# Mutating an antibody Fv against a Flavobacteriales acylphosphatase

The target was an acylphosphatase from Flavobacteriales: MTLNITVKGKVQNVSFRDSSKDKADNLGIRGTVENLENGDVKIIAQGKKAELAQFIEWCKKGPESADVTQVITEEIKDSDFLKNFIVKRW

The starting Fv, with heavy (HC) and light (LC) chains each numbered sequentially, was: VH: EVHLVESGGGLVQPGRSLRLSCAASGFTFDDYWMHWVRQAPGKGLEWVSDIILSGSEGGYADSVKGRFTVSRDNAKNSLYLQMNSLRGEDTAIYYCAKALYDKSLGFLYGLDVWGQGTTVTVSS VL: DIQMTQSPILLSASVGDRVTITCRASQSSSGSYNWYQQRTNGSPRLLIYAANNLHSGVPSRFSGSGSGTDFTLTINSLQPDDEADYYCQQGYGLLFYTFGAGTRLEIK

All structures and binding outcomes here were predicted by computation, and none was measured.

## 1. HC Tyr101Met and HC Leu105Ile

In CDR-H3, HC Tyr101 hydrogen-bonded to target Glu74, while HC Leu105 grazed target Gln70 and Ile72. The variant scored about level with the starting design, which remained the running best.

Methionine made no lasting contact, and isoleucine only brushed the target strand from Gln70 to Thr73. The tyrosine's hydrogen bond therefore seemed dispensable.

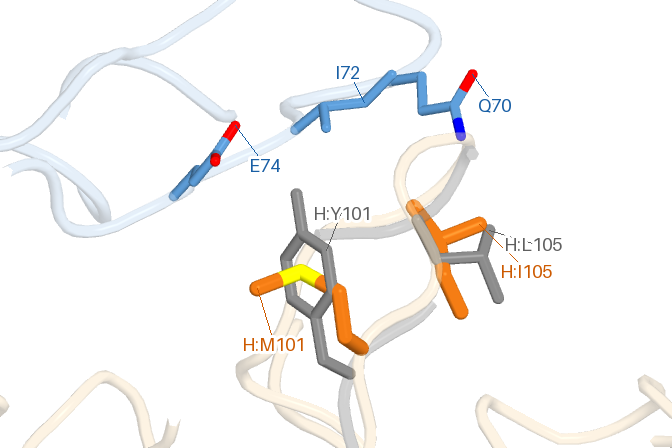
HC Leu105Ile and HC Tyr101Met are shown with old side chains in gray, new ones in orange, and target Gln70, Ile72 and Glu74 in blue. In every panel, a dashed line is a polar contact in that particular model; the text counts only contacts that most of the models share.

## 2. HC Asp50Thr and HC Gly59Arg

In CDR-H2, HC Asp50 formed a salt bridge with target Lys49, which HC Gly59 touched lightly. Predicted affinity fell sharply.

No reliable complex was modelled. Removing a negative charge and adding a positive one beside the lysine probably made its surroundings unfavorable.

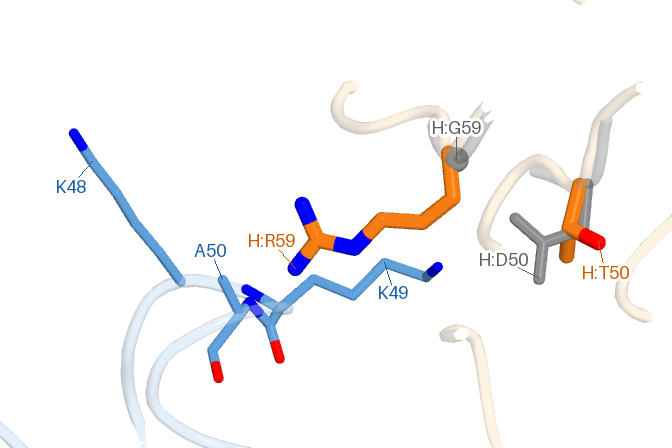
HC Gly59Arg and HC Asp50Thr are overlaid on the earlier pose beside target Lys48, Lys49 and Ala50.

## 3. HC Trp33Phe and HC Glu57Tyr

HC Trp33 in CDR-H1 lay against target Met1 and Lys49 and hydrogen-bonded to target Glu75. HC Glu57 in CDR-H2 rested on target Lys48 and Lys49, hydrogen-bonding to the latter's backbone. This variant scored far below the running best.

Its placement on the target was uncertain. Phenylalanine lacks tryptophan's hydrogen-bond donor, and tyrosine removed a negative charge near the lysines, so either mutation could have been responsible.

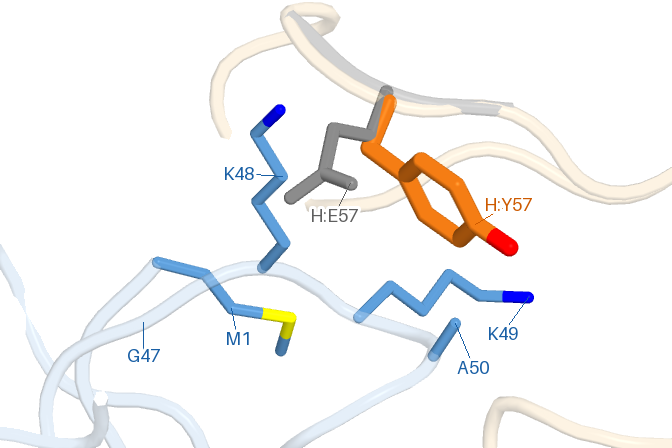
HC Glu57Tyr is superimposed on the earlier pose near target Met1, Lys48 and Lys49.

## 4. HC Leu100Phe and LC Gly93Ser

HC Leu100 in CDR-H3 had no persistent target contact, and LC Gly93 in CDR-L3 just reached target Glu57. Predicted affinity rose, and both mutations entered the running best.

HC Phe100 still made no stable contact, while LC Ser93 brushed Ala53 and Glu57 on the target helix. Elsewhere, HC Asp30 and HC Asp31 gained salt bridges to target Lys77. The benefit may have come indirectly, through a shift in the loops, but neither mutation was tested alone.

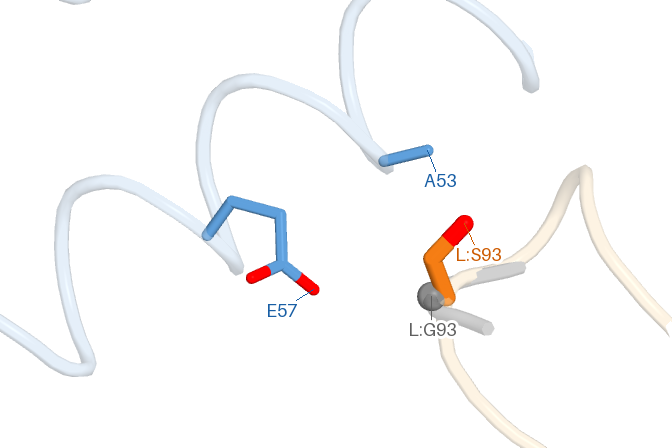
LC Gly93Ser appears with target Ala53 and Glu57.

## 5. HC Ser104Glu and HC Leu111Met

Within CDR-H3, the backbone of HC Ser104 hydrogen-bonded to target Gln70, and HC Leu111 had no regular target partner. The variant was a better predicted binder and became the running best.

HC Glu104 only skimmed target Ile72, and HC Met111 stayed off the interface. LC Ser93 now pressed against target Glu57, while HC Phe107 lost its packing with target Glu74 and Glu75, as did LC Leu94 with target Leu52. The Fv may have settled differently, though these contacts did not clearly explain the gain.

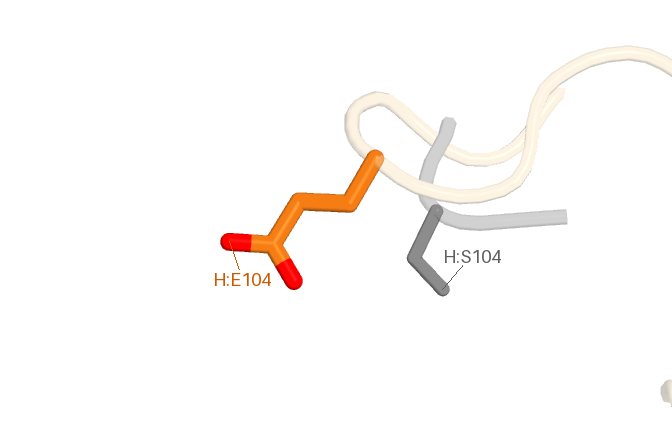
HC Ser104Glu is shown with no target residue near enough to draw.

## 6. HC Glu104Thr and LC Ser93Phe

HC Glu104 grazed target Ile72, while LC Ser93 sat against target Glu57 and hydrogen-bonded to it. The pair scored well below the running best, a large loss.

HC Thr104 remained peripheral. LC Phe93 leaned on target Ile56, which LC Leu94 gave up as it gained target Leu52. The ring probably cost the serine's hydrogen bond and displaced its neighbor.

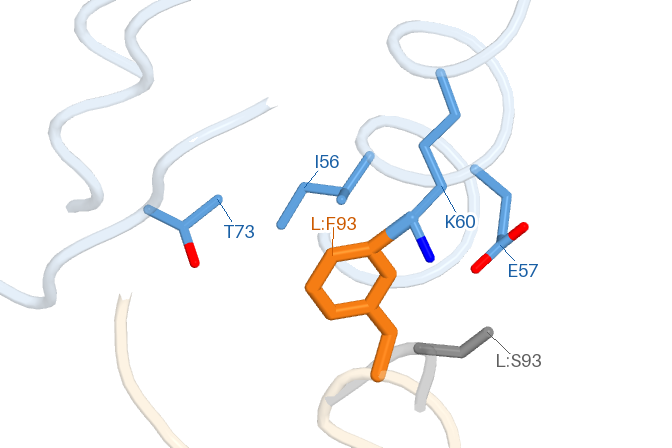
LC Ser93Phe is drawn among target Ile56, Glu57, Lys60 and Thr73.

## 7. HC Ile52Ser and HC Gly106Ser

HC Ile52 in CDR-H2 nestled against target Met1 and Lys49, and HC Gly106 in CDR-H3 skimmed target Ile72 and Thr73. Predicted affinity fell steeply.

HC Ser52 made only faint contact with target Met1 and Glu75, and LC Leu94 lost its backbone hydrogen bond to target Lys49. New packing, including HC Ser106 against target Ile72, apparently could not replace the isoleucine's nonpolar surface.

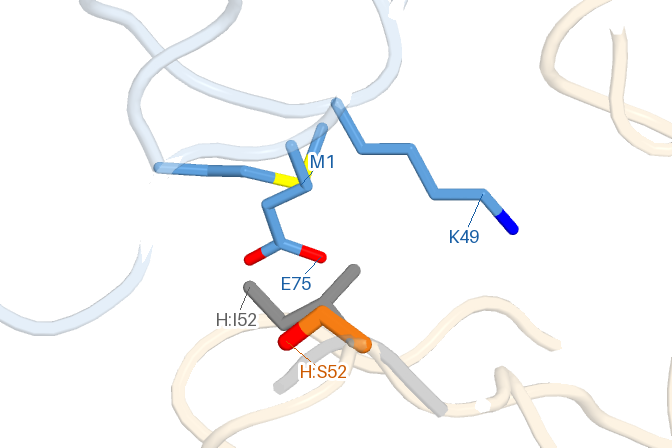
HC Ile52Ser is shown beside target Met1, Lys49 and Glu75.

## 8. HC Leu105Pro and HC Gly106Phe

HC Leu105 and HC Gly106 lay loosely along the target strand around Ile72. Mutating both gave a far poorer predicted binder.

No dependable pose emerged. Proline restricts the backbone and phenylalanine lacks glycine's flexibility, so the pair may have distorted the loop where HC Phe107 paired with the backbone of target Thr73.

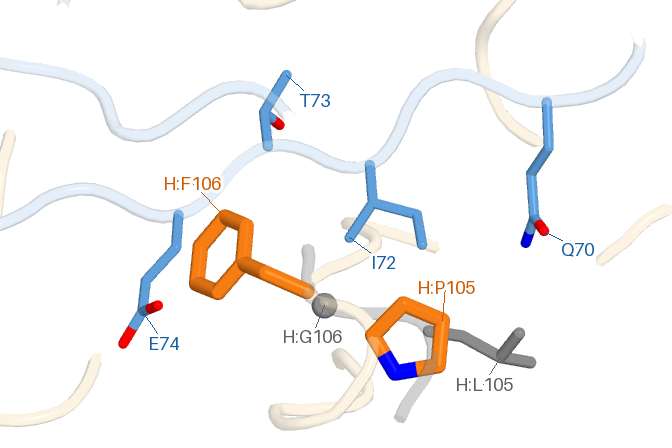
HC Gly106Phe and HC Leu105Pro appear with target Gln70, Ile72, Thr73 and Glu74.

## 9. HC Ile52Tyr and HC Ser54Arg

HC Ile52 contacted target Met1 and Lys49, whereas nearby HC Ser54 had no consistent partner. The result scored far below the running best.

The complex could not be modelled with confidence. Tyrosine may have been too large for the site, or arginine unwelcome near the target's lysines.

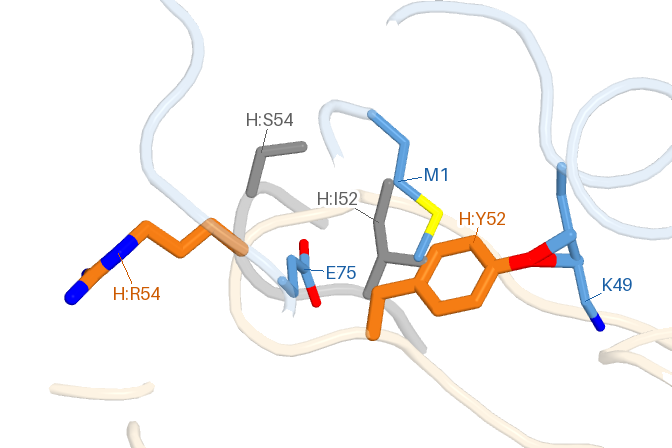
HC Ile52Tyr and HC Ser54Arg are drawn with target Met1, Lys49 and Glu75.

## 10. HC Leu105Arg and LC Leu94Val

HC Leu105 brushed target Gln70 and Ile72. LC Leu94 in CDR-L3 lay on target Ala53 and Ile56, its backbone hydrogen-bonded to target Lys49. A large fall in predicted affinity followed.

Both new residues kept those contacts, and LC Ser93 and LC Leu95 even gained some. The contacts did not explain the loss.

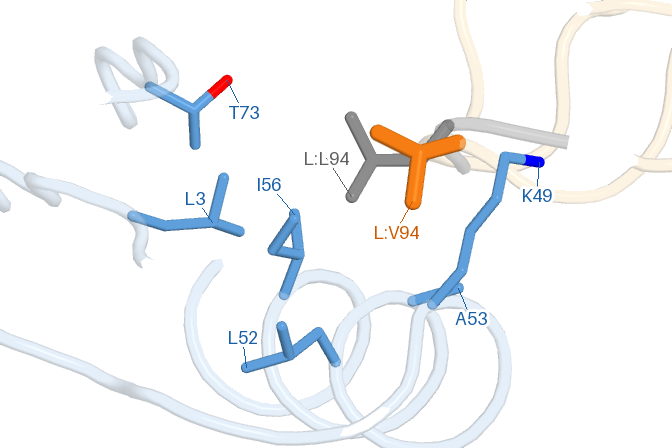
LC Leu94Val is shown among target Leu3, Lys49, Leu52, Ala53, Ile56 and Thr73.

## 11. HC Glu57Asn and LC Leu94Tyr

HC Glu57 lay against target Lys48 and Lys49, and LC Leu94 against target Ala53 and Ile56; both hydrogen-bonded to target Lys49. The variant was a much poorer predicted binder.

HC Asn57 kept only its packing with target Lys49. LC Tyr94 reached target Met1, Leu3 and Ile56 and hydrogen-bonded to target Thr73. These contacts seemingly did not make up for the lost hydrogen bonds to the lysine.

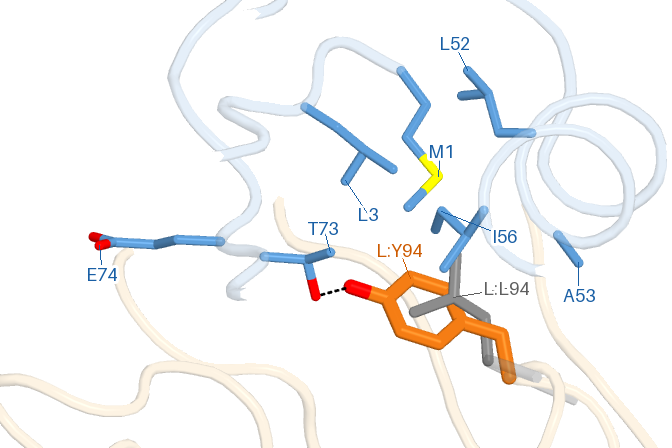
LC Leu94Tyr appears with target residues including Met1, Leu3, Ile56 and Thr73.

## 12. HC Asp50Thr and HC Phe107Leu

HC Asp50 paired with the charge of target Lys49, and HC Phe107 in CDR-H3 shared a backbone hydrogen bond with target Thr73. Predicted affinity fell far below that of the running best.

The binding pose was unresolved. Leucine could in principle keep a backbone bond, making the missing salt bridge the likelier cause, although the aromatic ring may also have mattered.

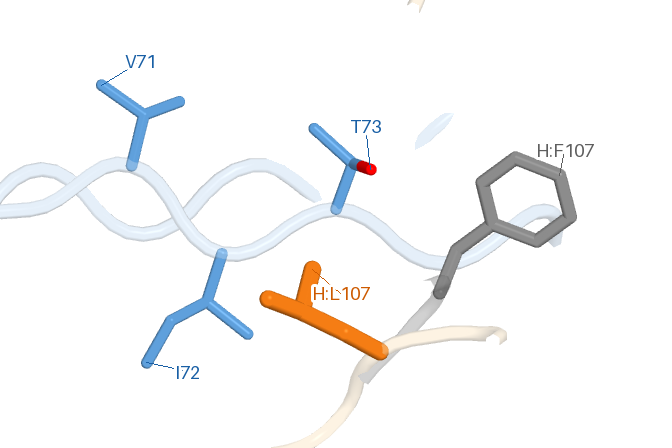
HC Phe107Leu is laid over the earlier pose beside target Val71, Ile72 and Thr73.

## 13. HC Gly59Asn and HC Phe107Tyr

HC Gly59 just reached target Lys49, and HC Phe107 held the backbone of target Thr73. This variant scored far below the running best.

Asparagine and tyrosine preserved those interactions, leaving the drop unexplained. Even a similar contact pattern did not guarantee a similar predicted affinity.

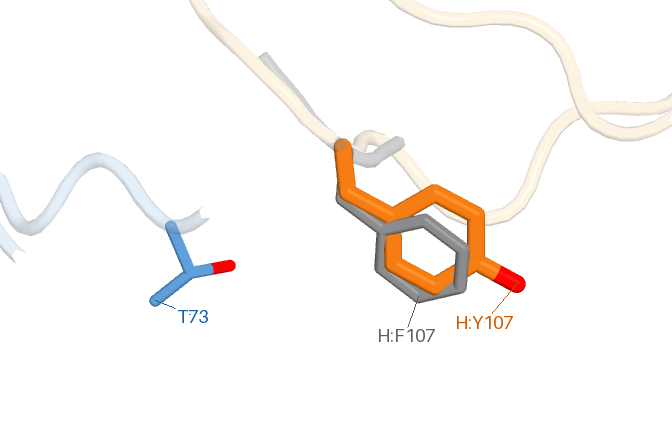
HC Phe107Tyr is shown next to target Thr73.

## 14. HC Asp50Gln and HC Ile52Ser

HC Asp50 and HC Ile52 both met target Lys49, by charge and by packing respectively, and the isoleucine also touched target Met1. Replacing them produced a far poorer predicted binder.

No trustworthy pose was found. Lysine has a charged tip on a nonpolar stem, and these mutations probably withdrew support from both parts.

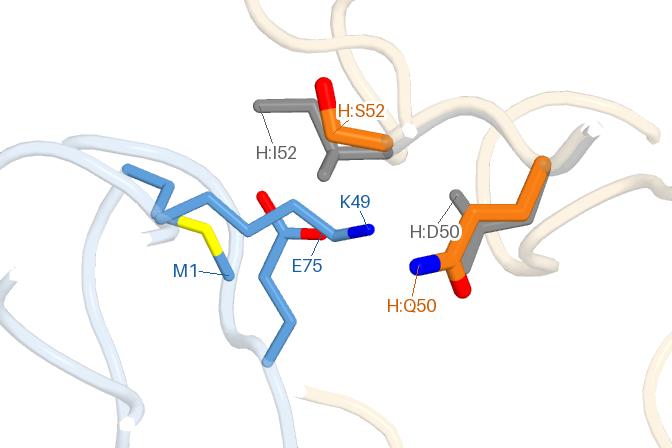
HC Ile52Ser and HC Asp50Gln are overlaid on the earlier pose with target Met1, Lys49 and Glu75.

## 15. HC Leu53His and LC Ser93Arg

HC Leu53 in CDR-H2 rested on target Glu75 and bonded to it through its own backbone, while LC Ser93 hydrogen-bonded to target Glu57. Predicted affinity fell markedly.

The Fv could not be placed reliably. Arginine's charge might seem to suit a glutamate, but its bulk may not have fitted, and histidine may have disturbed the packing at target Glu75.

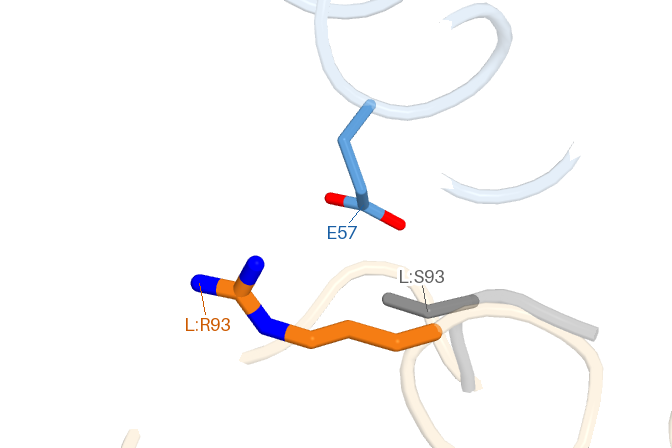
LC Ser93Arg is superimposed on the earlier pose beside target Glu57.

## 16. HC Ile52Thr and LC Ser93Gly

HC Ile52 lay against target Met1 and Lys49. LC Ser93, here returned to glycine, had engaged target Glu57. The variant scored far below the running best.

HC Thr52 kept target Met1 but lost Lys49, and LC Gly93 had no lasting contact. HC Phe107 regained packing along target Thr73 to Glu75, which apparently did not offset these losses.

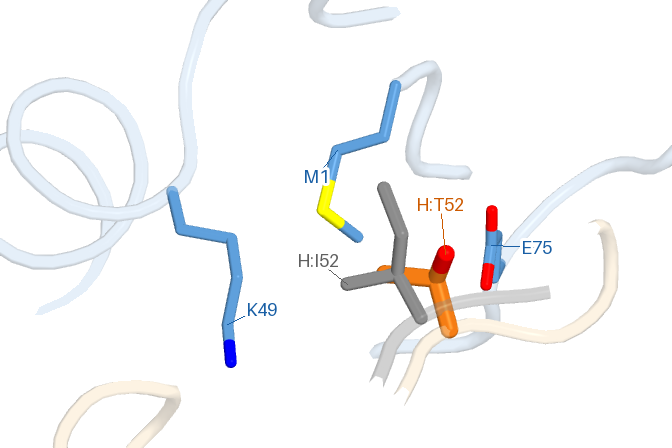
HC Ile52Thr is drawn with target Met1, Lys49 and Glu75.

## 17. HC Leu53Asn and LC Ser30Phe

HC Leu53 engaged target Glu75, and LC Ser30 in CDR-L1 held target Lys60 through backbone and side-chain hydrogen bonds. The outcome was a much poorer predicted binder.

HC Asn53 retained the leucine's contacts. LC Phe30 spread over target Lys60, Thr69 and Gln70 without hydrogen bonds, and HC Asp30 and HC Asp31 lost their salt bridges to target Lys77. The polar losses probably outweighed the added packing.

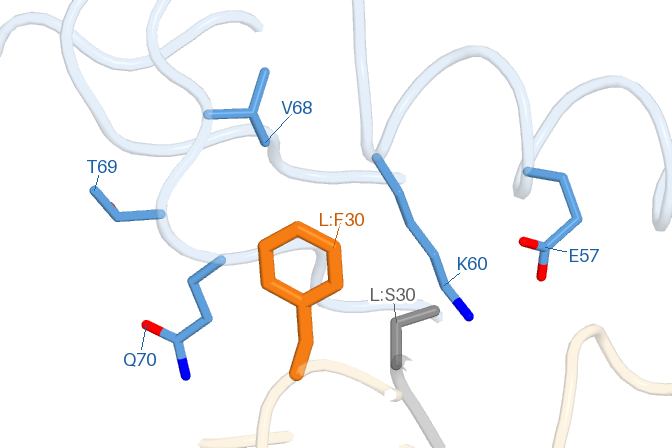
LC Ser30Phe appears with target Glu57, Lys60, Val68, Thr69 and Gln70.

## The best design and what the predictions favored

Variant 5 was the best overall and scored far above the start. It carried HC Leu100Phe, HC Ser104Glu, HC Leu111Met and LC Gly93Ser.

Its sequence was: VH: EVHLVESGGGLVQPGRSLRLSCAASGFTFDDYWMHWVRQAPGKGLEWVSDIILSGSEGGYADSVKGRFTVSRDNAKNSLYLQMNSLRGEDTAIYYCAKAFYDKELGFLYGMDVWGQGTTVTVSS VL: DIQMTQSPILLSASVGDRVTITCRASQSSSGSYNWYQQRTNGSPRLLIYAANNLHSGVPSRFSGSGSGTDFTLTINSLQPDDEADYYCQQGYSLLFYTFGAGTRLEIK

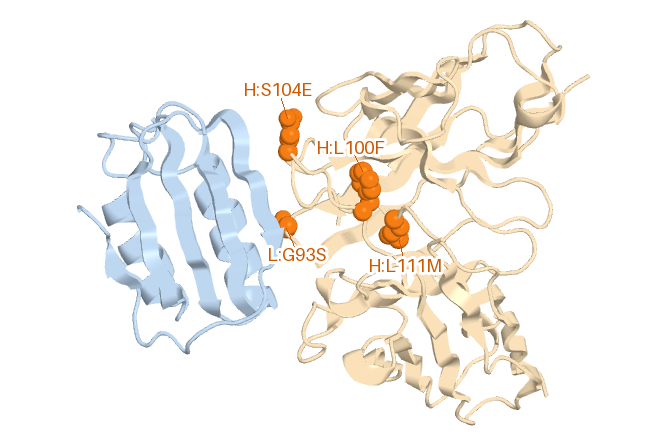
The final complex shows the target in pale blue and the binder in pale orange, with side chains changed from the start as orange spheres.

Because mutations came in pairs, preferences at single positions remained inferences. The predictions favored surrounding target Lys49 with acidic HC Asp50 and HC Glu57, together with HC Trp33 and HC Ile52, whose nonpolar surfaces also covered target Met1. Along the target strand, they favored HC Phe107 backbone-paired with Thr73 and HC Leu53 against Glu75, with acidic HC Asp30 and HC Asp31 reaching target Lys77 beyond it.

On the target helix, the preferred arrangement placed hydrophobic LC Leu94 on Ala53 and Ile56, and the small hydrogen-bonding LC Ser93 and LC Ser30 at target Glu57 and Lys60, respectively.

The predictions disfavored variants that removed the acids around target Lys49, made HC Ile52 smaller or larger, replaced HC Gly59 or HC Gly106, or put bulky residues in place of those LC serines. Extra packing tended not to pay when it cost an established hydrogen bond or salt bridge to the target's lysines.